# Mutating a minibinder against a fungal acyl-CoA-binding protein

The starting design was an 89-residue helical minibinder, modelled against an acyl-CoA-binding protein from the Mycenaceae. Every structure and every effect on binding described here came from prediction, and none was measured.

Target: MAKEKFEAATEIAKNLPRHASLKRSGDDALYLYGYYMQATAGDNNTPRPGASLKAKWDAWNSAKGTPKEKACTMYVERVVKILTAAGDPESKRYLAQIEAAK

Starting binder: MSILEKIDALIERLEEIKAEGSPDINREAFQALIDFEPLLEELAEFFEKHGADEKGEELFDDLFASLDVEDYIEVMKDFREAVDEILNQ

In silico complex, binder last:
């Protein structure tokens, strides 16, 4: 259930950077990255890097302690929120795709 | 090593990680970016030096939005293309 929706949302999220109405949200990109890493790799136990990668590391580190299944849910819910706010026909098709995943 | 050769080295490292397909693939891909952080700093300086700040910002935004090793490879190829174009002007 959560795994199938997570997989669908991940495929959709790969298209989000190219979606004109959504590309401006750096906070959304980092939130999605953080919970993606928490869901797929677990807790961040690495040293904090320099300026170029600090934001991605901080995003992953902020999800630390979240169980992997819950991290999947957090990720899917944010993708749904992004798509719902956009409201355009392509976003509605993606929403239907996520809702249909079982 | 030239900047293009350094980019190619990172792409090769990411392709190897993808091909291996370890359960730790996402940790390994992020670690590859960490190992090449000096290159990422050099890229930022390159775009600034050549008056291409807007292109550089676009590419770094794409990197921030990248999720997995396939995304990292795609973005690094875009970096390579942009650098190559600038060097051939």
């Amino acid at each position: 259930m959560a795994k199938e929706k997570f997989e669908a949302a991940t495929e959709i999220a790969k298209n989000l950077p190219r979606h004109a109405s959504l590309k401006r949200s750096g906070d959304d990109a980092l939130y999605l990255y953080g919970y993606y890493m928490q869901a797929t790799a677990g807790d961040n136990n690495t040293p904090r890097p320099g300026a170029s990668l600090k934001a991605k590391w901080d995003a992953w580190n902020s999800a630390k302690g979240t169980p992997k299944e819950k991290a999947c849910t957090m990720y899917v819910e944010r993708v749904v929120k992004i798509l719902t706010a956009a409201g355009d026909p392509e976003s509605k098709r993606y929403l239907a795709q996520i809702e249909a995943a079982k | 090593m030239s900047i293009l050769e350094k980019i190619d080295a990172l792409i090769e490292r990411l392709e190897e990680i993808k091909a291996e397909g370890s359960p730790d693939i996402n940790r390994e891909a992020f670690q590859a970016l960490i190992d090449f952080e000096p290159l990422l700093e050099e890229l930022a300086e390159f775009f600034e030096k050549h008056g291409a700040d807007e292109k550089g910002e676009e590419l770094f935004d794409d990197l921030f939005a990248s999720l997995d090793v396939e995304d990292y490879i795609e973005v690094m190829k875009d970096f390579r293309e942009a650098v190559d174009e600038i060097l051939n002007q």

The binder's second helix lay across the target from Y36 to W60. Along it, N26 and R27 made hydrogen bonds, F30, L33, I34 and L40 supplied nonpolar packing, and E37 and E41 reached the target's loop around G50 and S52. The end of the binder's third helix and the loop after it offered backbone hydrogen bonds to target K56, while binder D68, E70 and E74 formed salt bridges with target K14 or R18. Each variant was made from, and compared with, the best design so far, the incumbent.

1. Put simply, R27Y made the binder stick less tightly in the prediction. On the second helix, arginine had hydrogen-bonded to the backbone of target A41 and D43 and packed against A41 and W60. Tyrosine touched target T46 and W60 but lost the hydrogen bonds, suggesting that ring packing could not replace arginine's long reach and polar tip.

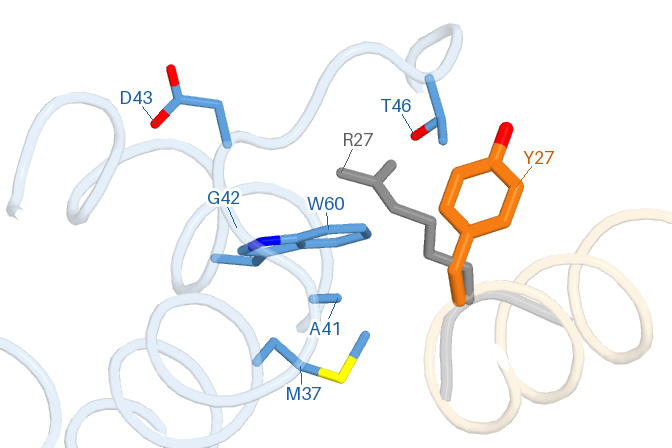
R27Y near target A41, D43, T46 and W60, with the old side chain gray, the new one orange and target residues blue. In every panel, a dashed line is a polar contact in that particular model; the text follows the consensus of the predictions, so the two can differ.

2. E37Y greatly weakened predicted binding. Further along that helix, glutamate had lain against target G50 and hydrogen-bonded to its backbone. Tyrosine kept only the packing, and binder L40 and A65 lost touch with target S52 and P17, respectively. The bulky ring may have fitted poorly against this loop.

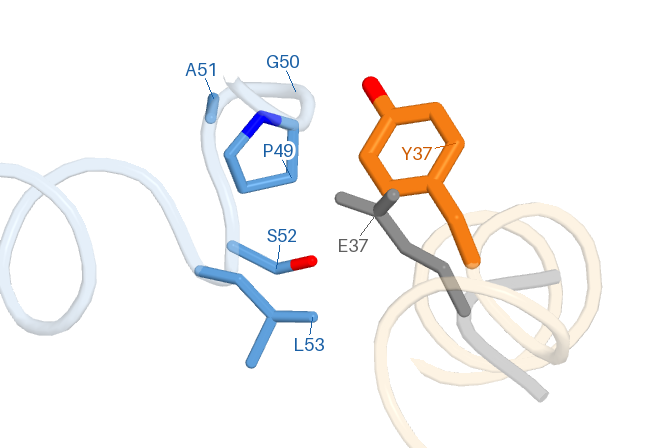
E37Y beside target G50, A51, S52 and L53.

3. With N26I, the computed affinity fell sharply. Asparagine, on the second helix, had hydrogen-bonded to target Y36 and T40 and rested against Y36 and M37. Isoleucine has no polar group to offer those hydroxyls, a plausible cause, but the variant could not be placed reliably enough to read its contacts.

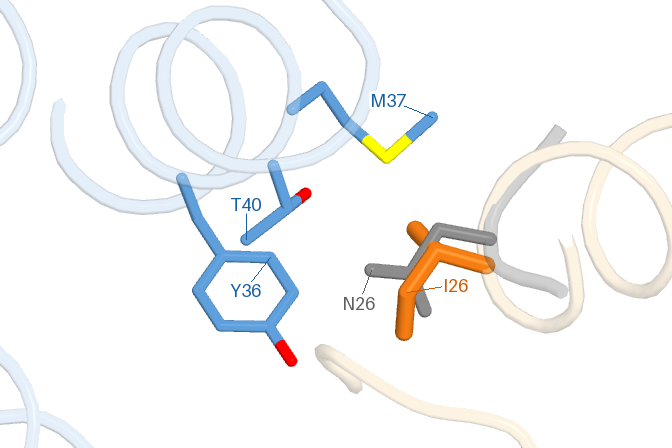
N26I with target Y36, M37 and T40.

4. The E74G substitution was about neutral for predicted affinity. Glycine gave up the salt bridge from the fourth helix to target R18 and made no lasting contact. Exposed charge pairs compete with water, which may be why this one mattered so little. The starting design remained the incumbent.

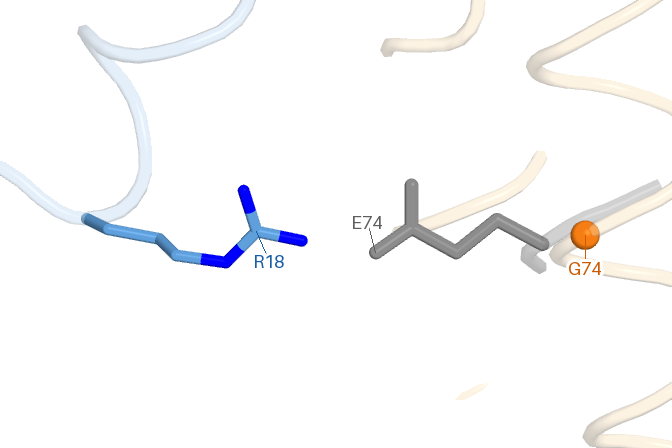
E74G opposite target R18.

5. L67V rendered the modelled binder no more or less sticky. From the loop between the third and fourth helices, valine leaned on target Y33 and Y36 just as leucine had, so a shorter side chain apparently sufficed. Leucine was kept.

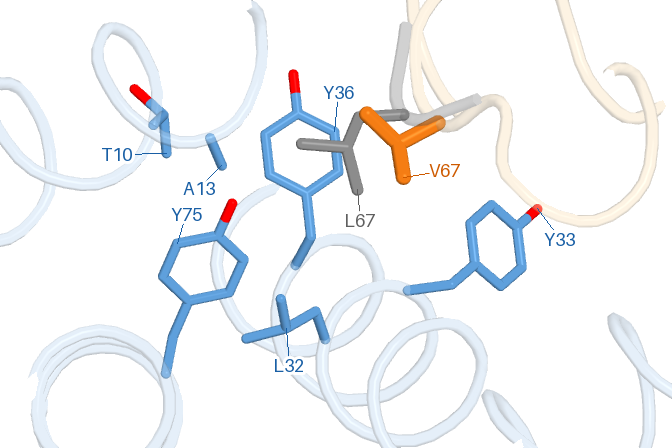
L67V among target Y33, Y36 and Y75.

6. D71M made the binder stick more tightly in the model. Aspartate, on the fourth helix, had only grazed target K14, whereas methionine packed against it. A lysine has a long hydrocarbon stem below its charge, and covering it may explain the gain. Elsewhere, binder E37 gained contact with target S52, while binder L63 and A65 lost theirs with K56 and P17. D71M became the incumbent.

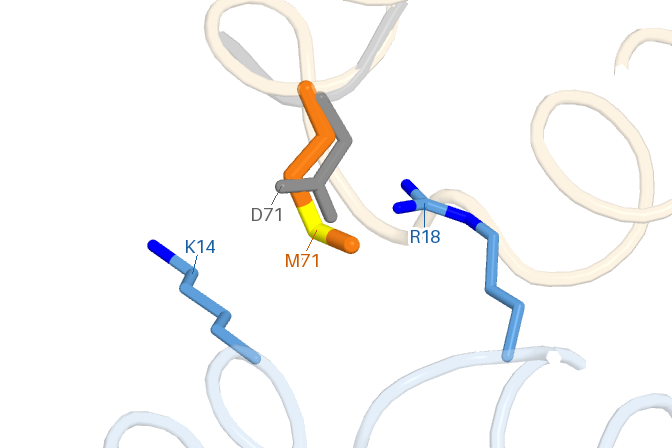
D71M beside target K14 and R18.

7. N26I, now on the D71M background, greatly weakened predicted binding. This time the contacts were readable: isoleucine packed against target Y36, M37 and A41, but asparagine's hydrogen bonds to Y36 and T40 were gone. Binder L63 regained its bond to target K56, to no avail. The site appeared to need a polar partner more than extra nonpolar surface.

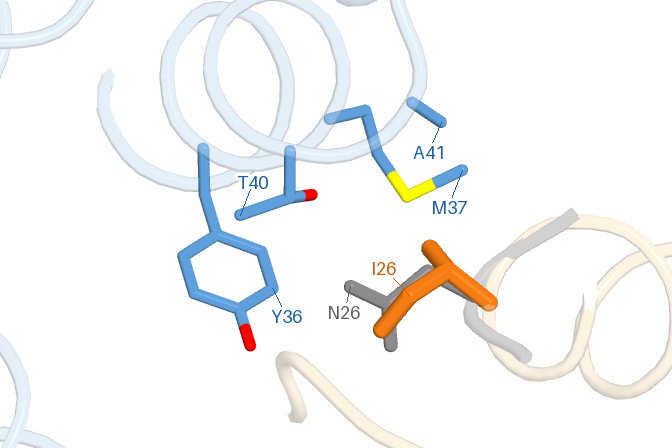
N26I with target Y36, M37, T40 and A41.

8. With L33E, the predicted affinity fell. Like leucine, glutamate packed from the second helix against target L53, and it added a salt bridge to target K56. However, K56 lost its packing with binder F30 and its hydrogen bonds to the backbone of binder F64 and S66. The new charge may have drawn the lysine away from better partners.

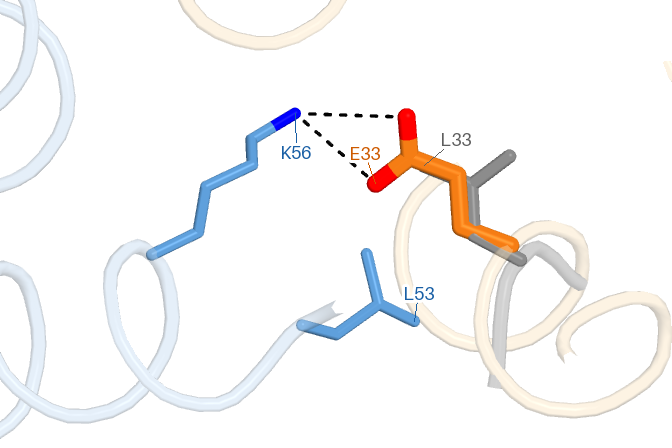
L33E next to target L53 and K56.

9. The E37P substitution greatly reduced computed affinity. In the incumbent, glutamate had hydrogen-bonded to the backbone of target G50, A51 and S52, while proline made no persistent contact. Binder R27 also stopped packing against target A41, and gains at binder L63, A65 and E74 did not compensate. Proline lacks the backbone NH that a helix relies on, so it may have distorted this one.

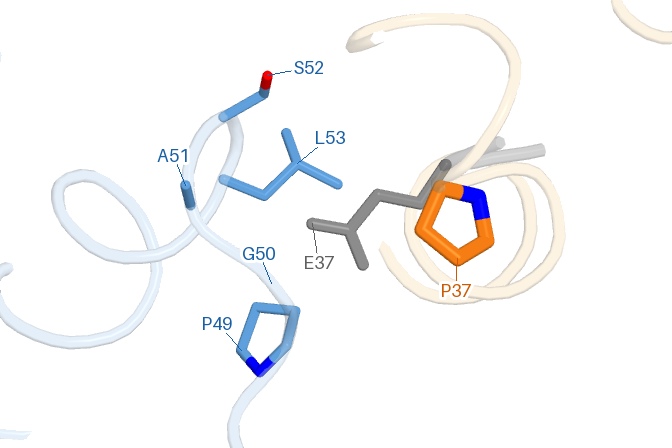
E37P beside target G50, A51 and S52.

10. L67E left the modelled binder about as sticky as before. Glutamate kept leucine's packing against target Y33 and Y36, and also touched and hydrogen-bonded to Y75. Binder A65 and E74 picked up polar contacts with target R24 and R18. These additions brought no net gain, and leucine stayed.

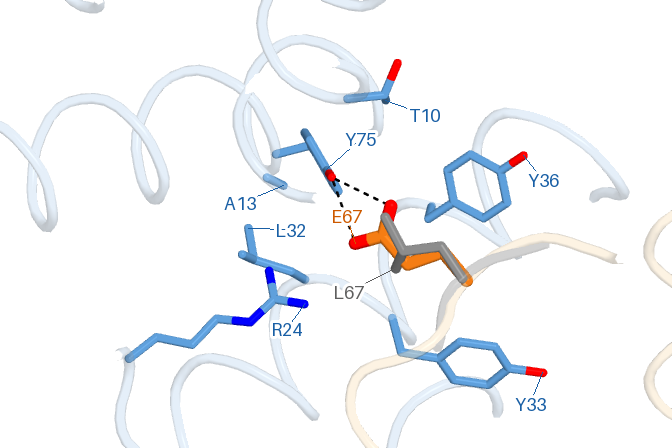
L67E among target R24, Y33, Y36 and Y75.

11. Put simply, F64L made the binder stick more tightly in the prediction. Near the end of the third helix, phenylalanine had touched target L30, A55 and K56. Leucine packed only against L30 but kept the backbone hydrogen bond to K56, and binder L63 recovered its own. The smaller side chain perhaps let the helix end settle closer to the lysine. D71M/F64L became the incumbent.

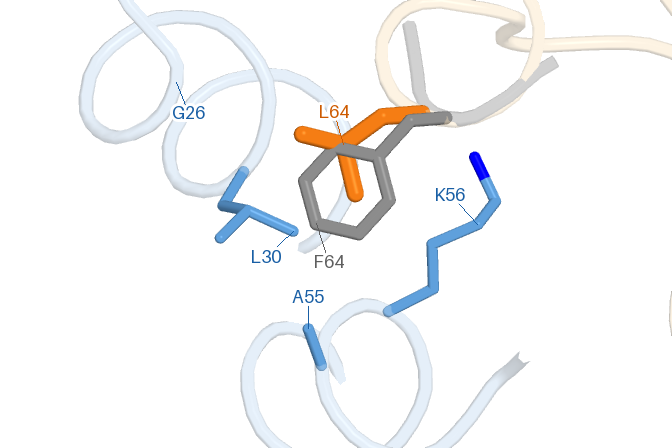
F64L near target L30, A55 and K56.

12. A65V left predicted binding essentially unchanged. At the end of the third helix, alanine had just brushed target P17 and A29, while valine packed against target R24 and A29. There seemed to be room for a larger side chain but little reward for it, and alanine was retained.

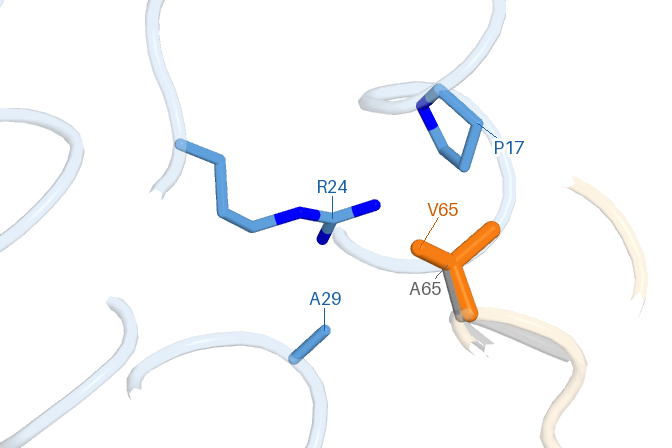
A65V near target P17, R24 and A29.

13. With L33D, the computed affinity fell. Aspartate, like glutamate earlier, kept contact with target L53 and formed a salt bridge to K56. Binder F30 lost its packing against target Y33 and K56, and binder L40 left S52, although binder E37 and L64 gained packing. Either acid put a charge beside the nonpolar L53 and disturbed neighbouring contacts, probably costing more than the salt bridge returned.

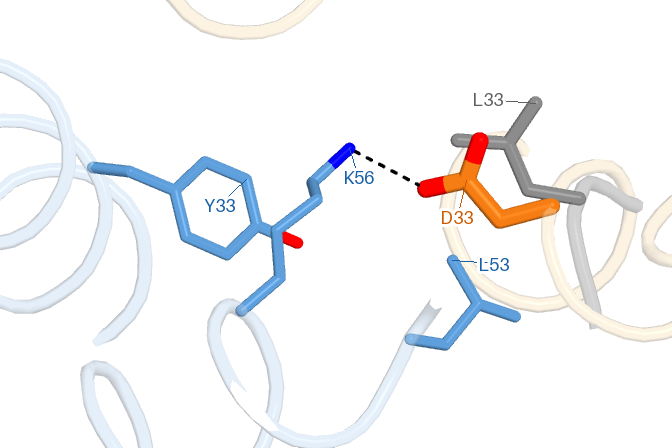
L33D with target Y33, L53 and K56.

14. The N26Y substitution reduced predicted affinity. Tyrosine packed against target Y36, M37 and T40 but, despite its hydroxyl, did not reproduce asparagine's hydrogen bonds to Y36 and T40. Together with isoleucine, this suggested that the site needed a polar group at just the right distance.

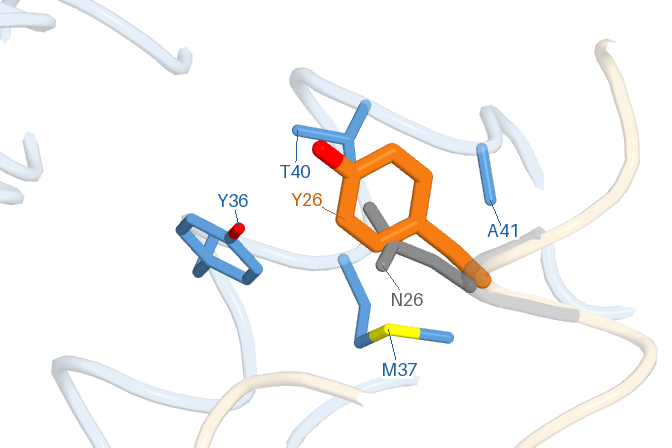
N26Y with target Y36, M37 and T40.

15. A29T rendered the modelled binder stickier. Neither alanine nor threonine at this second-helix position made a sustained contact with the target. Elsewhere, binder Y72 switched its hydrogen bond from target Y33 to K56, against which it also packed, and binder D68 lost touch with target Y36. The effect was presumably indirect, and the contacts did not reveal its cause. D71M/F64L/A29T became the incumbent.

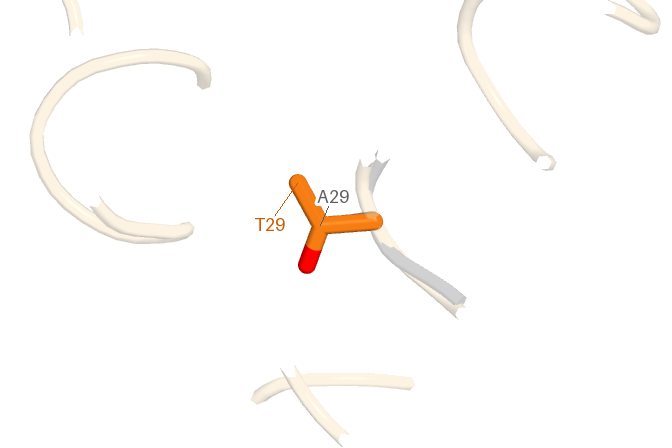
A29T, with no target residue near enough to be drawn.

16. Y72V left the binder sticking about as well as before in the model. Valine, on the fourth helix, lost tyrosine's hydrogen bond and packing with target K56. Binder S66 gained a hydrogen bond to that lysine, perhaps compensating, while binder F30 lost contact with target Y33 and L53. Tyrosine stayed, but its contacts looked an unlikely explanation for the benefit of A29T.

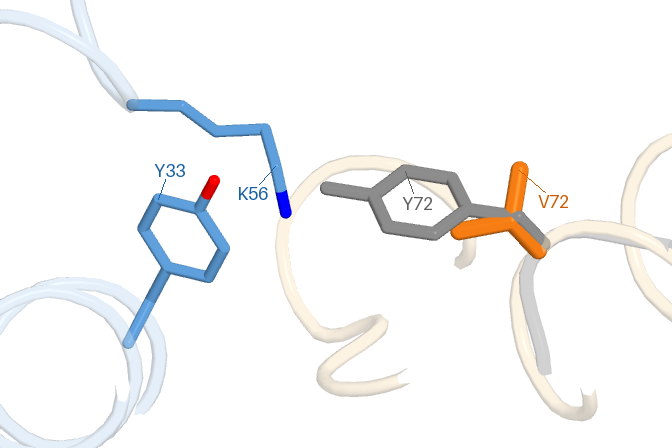
Y72V near target Y33 and K56.

17. L67M left predicted binding about the same. Methionine kept leucine's contacts with target Y33 and Y36 and extended to A13 and Y75, while binder A65 met target P17. Shorter, longer and charged side chains had now performed alike in this loop position, so it appeared permissive. Leucine was kept.

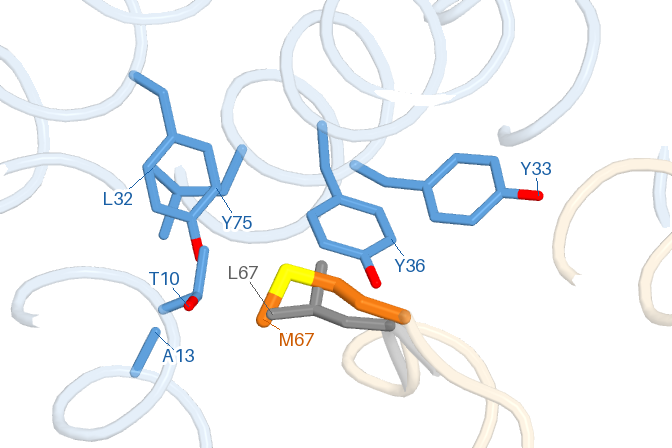
L67M among target A13, Y33, Y36 and Y75.

18. With L40I, the computed affinity stayed roughly where it was. From the second helix, leucine had packed against target S52 and L53, whereas isoleucine reached only S52. Binder F30 and Y72 also lost packing with target L53 and K56, respectively. These losses were apparently tolerable, and the incumbent stood.

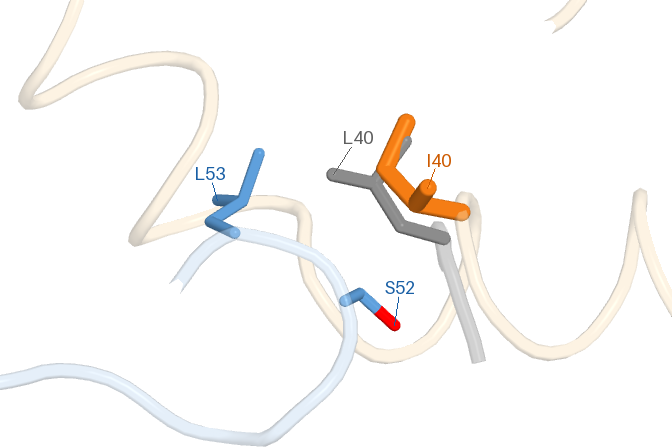
L40I beside target S52 and L53.

19. The E37S substitution was about neutral for predicted affinity. Serine lost glutamate's packing and hydrogen bond with target G50 and only skimmed L53, but binder E41 picked up packing against target A51 and hydrogen bonds to S52. Glutamate was retained, though evidently replaceable. The earlier losses with tyrosine and proline therefore more likely reflected bulk and helix distortion than the missing hydrogen bonding alone.

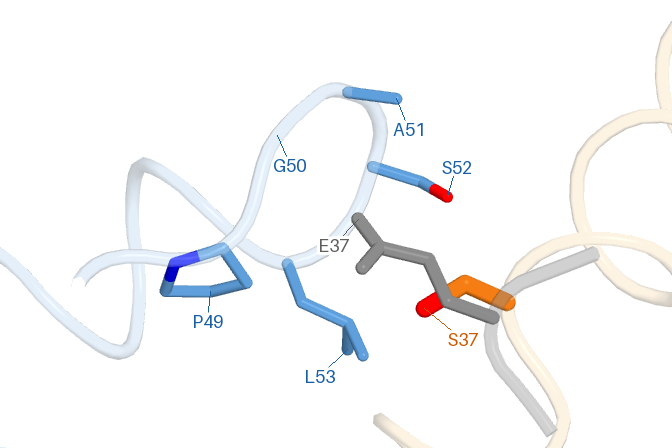
E37S beside target G50, A51, S52 and L53.

The best design overall was A29T/F64L/D71M. It had a confidently modelled interface and was predicted to bind far better than the start.

Final binder: MSILEKIDALIERLEEIKAEGSPDINRETFQALIDFEPLLEELAEFFEKHGADEKGEELFDDLLASLDVEMYIEVMKDFREAVDEILNQ

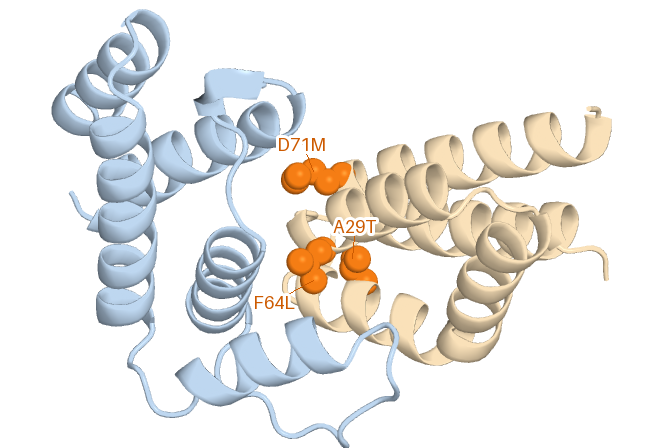
The final complex, with the target pale blue, the binder pale orange and the side chains at A29T, F64L and D71M as orange spheres.

For this target, the predictions favored an interface carried by the binder's second helix. Position 26 was best as asparagine, a compact polar partner for target Y36 and T40, and position 27 as arginine, reaching the backbone of target A41 and D43. Leucine suited position 33, against target L53. Binder F30 and I34 continued that nonpolar face, though neither was mutated.

Beyond that helix, the predictions favored leucine over phenylalanine at binder position 64, with the nearby backbone hydrogen-bonding to target K56, and methionine at 71, against target K14. Threonine helped at binder position 29 for reasons that remained unclear. Positions 40, 65, 67, 72 and 74 tolerated the replacements tried, and 37 accepted serine as well as glutamate. The changes to avoid, by these predictions, were trading the hydrogen bonds at 26 or 27 for packing, placing an acid at 33, and putting a bulky ring or a proline at 37.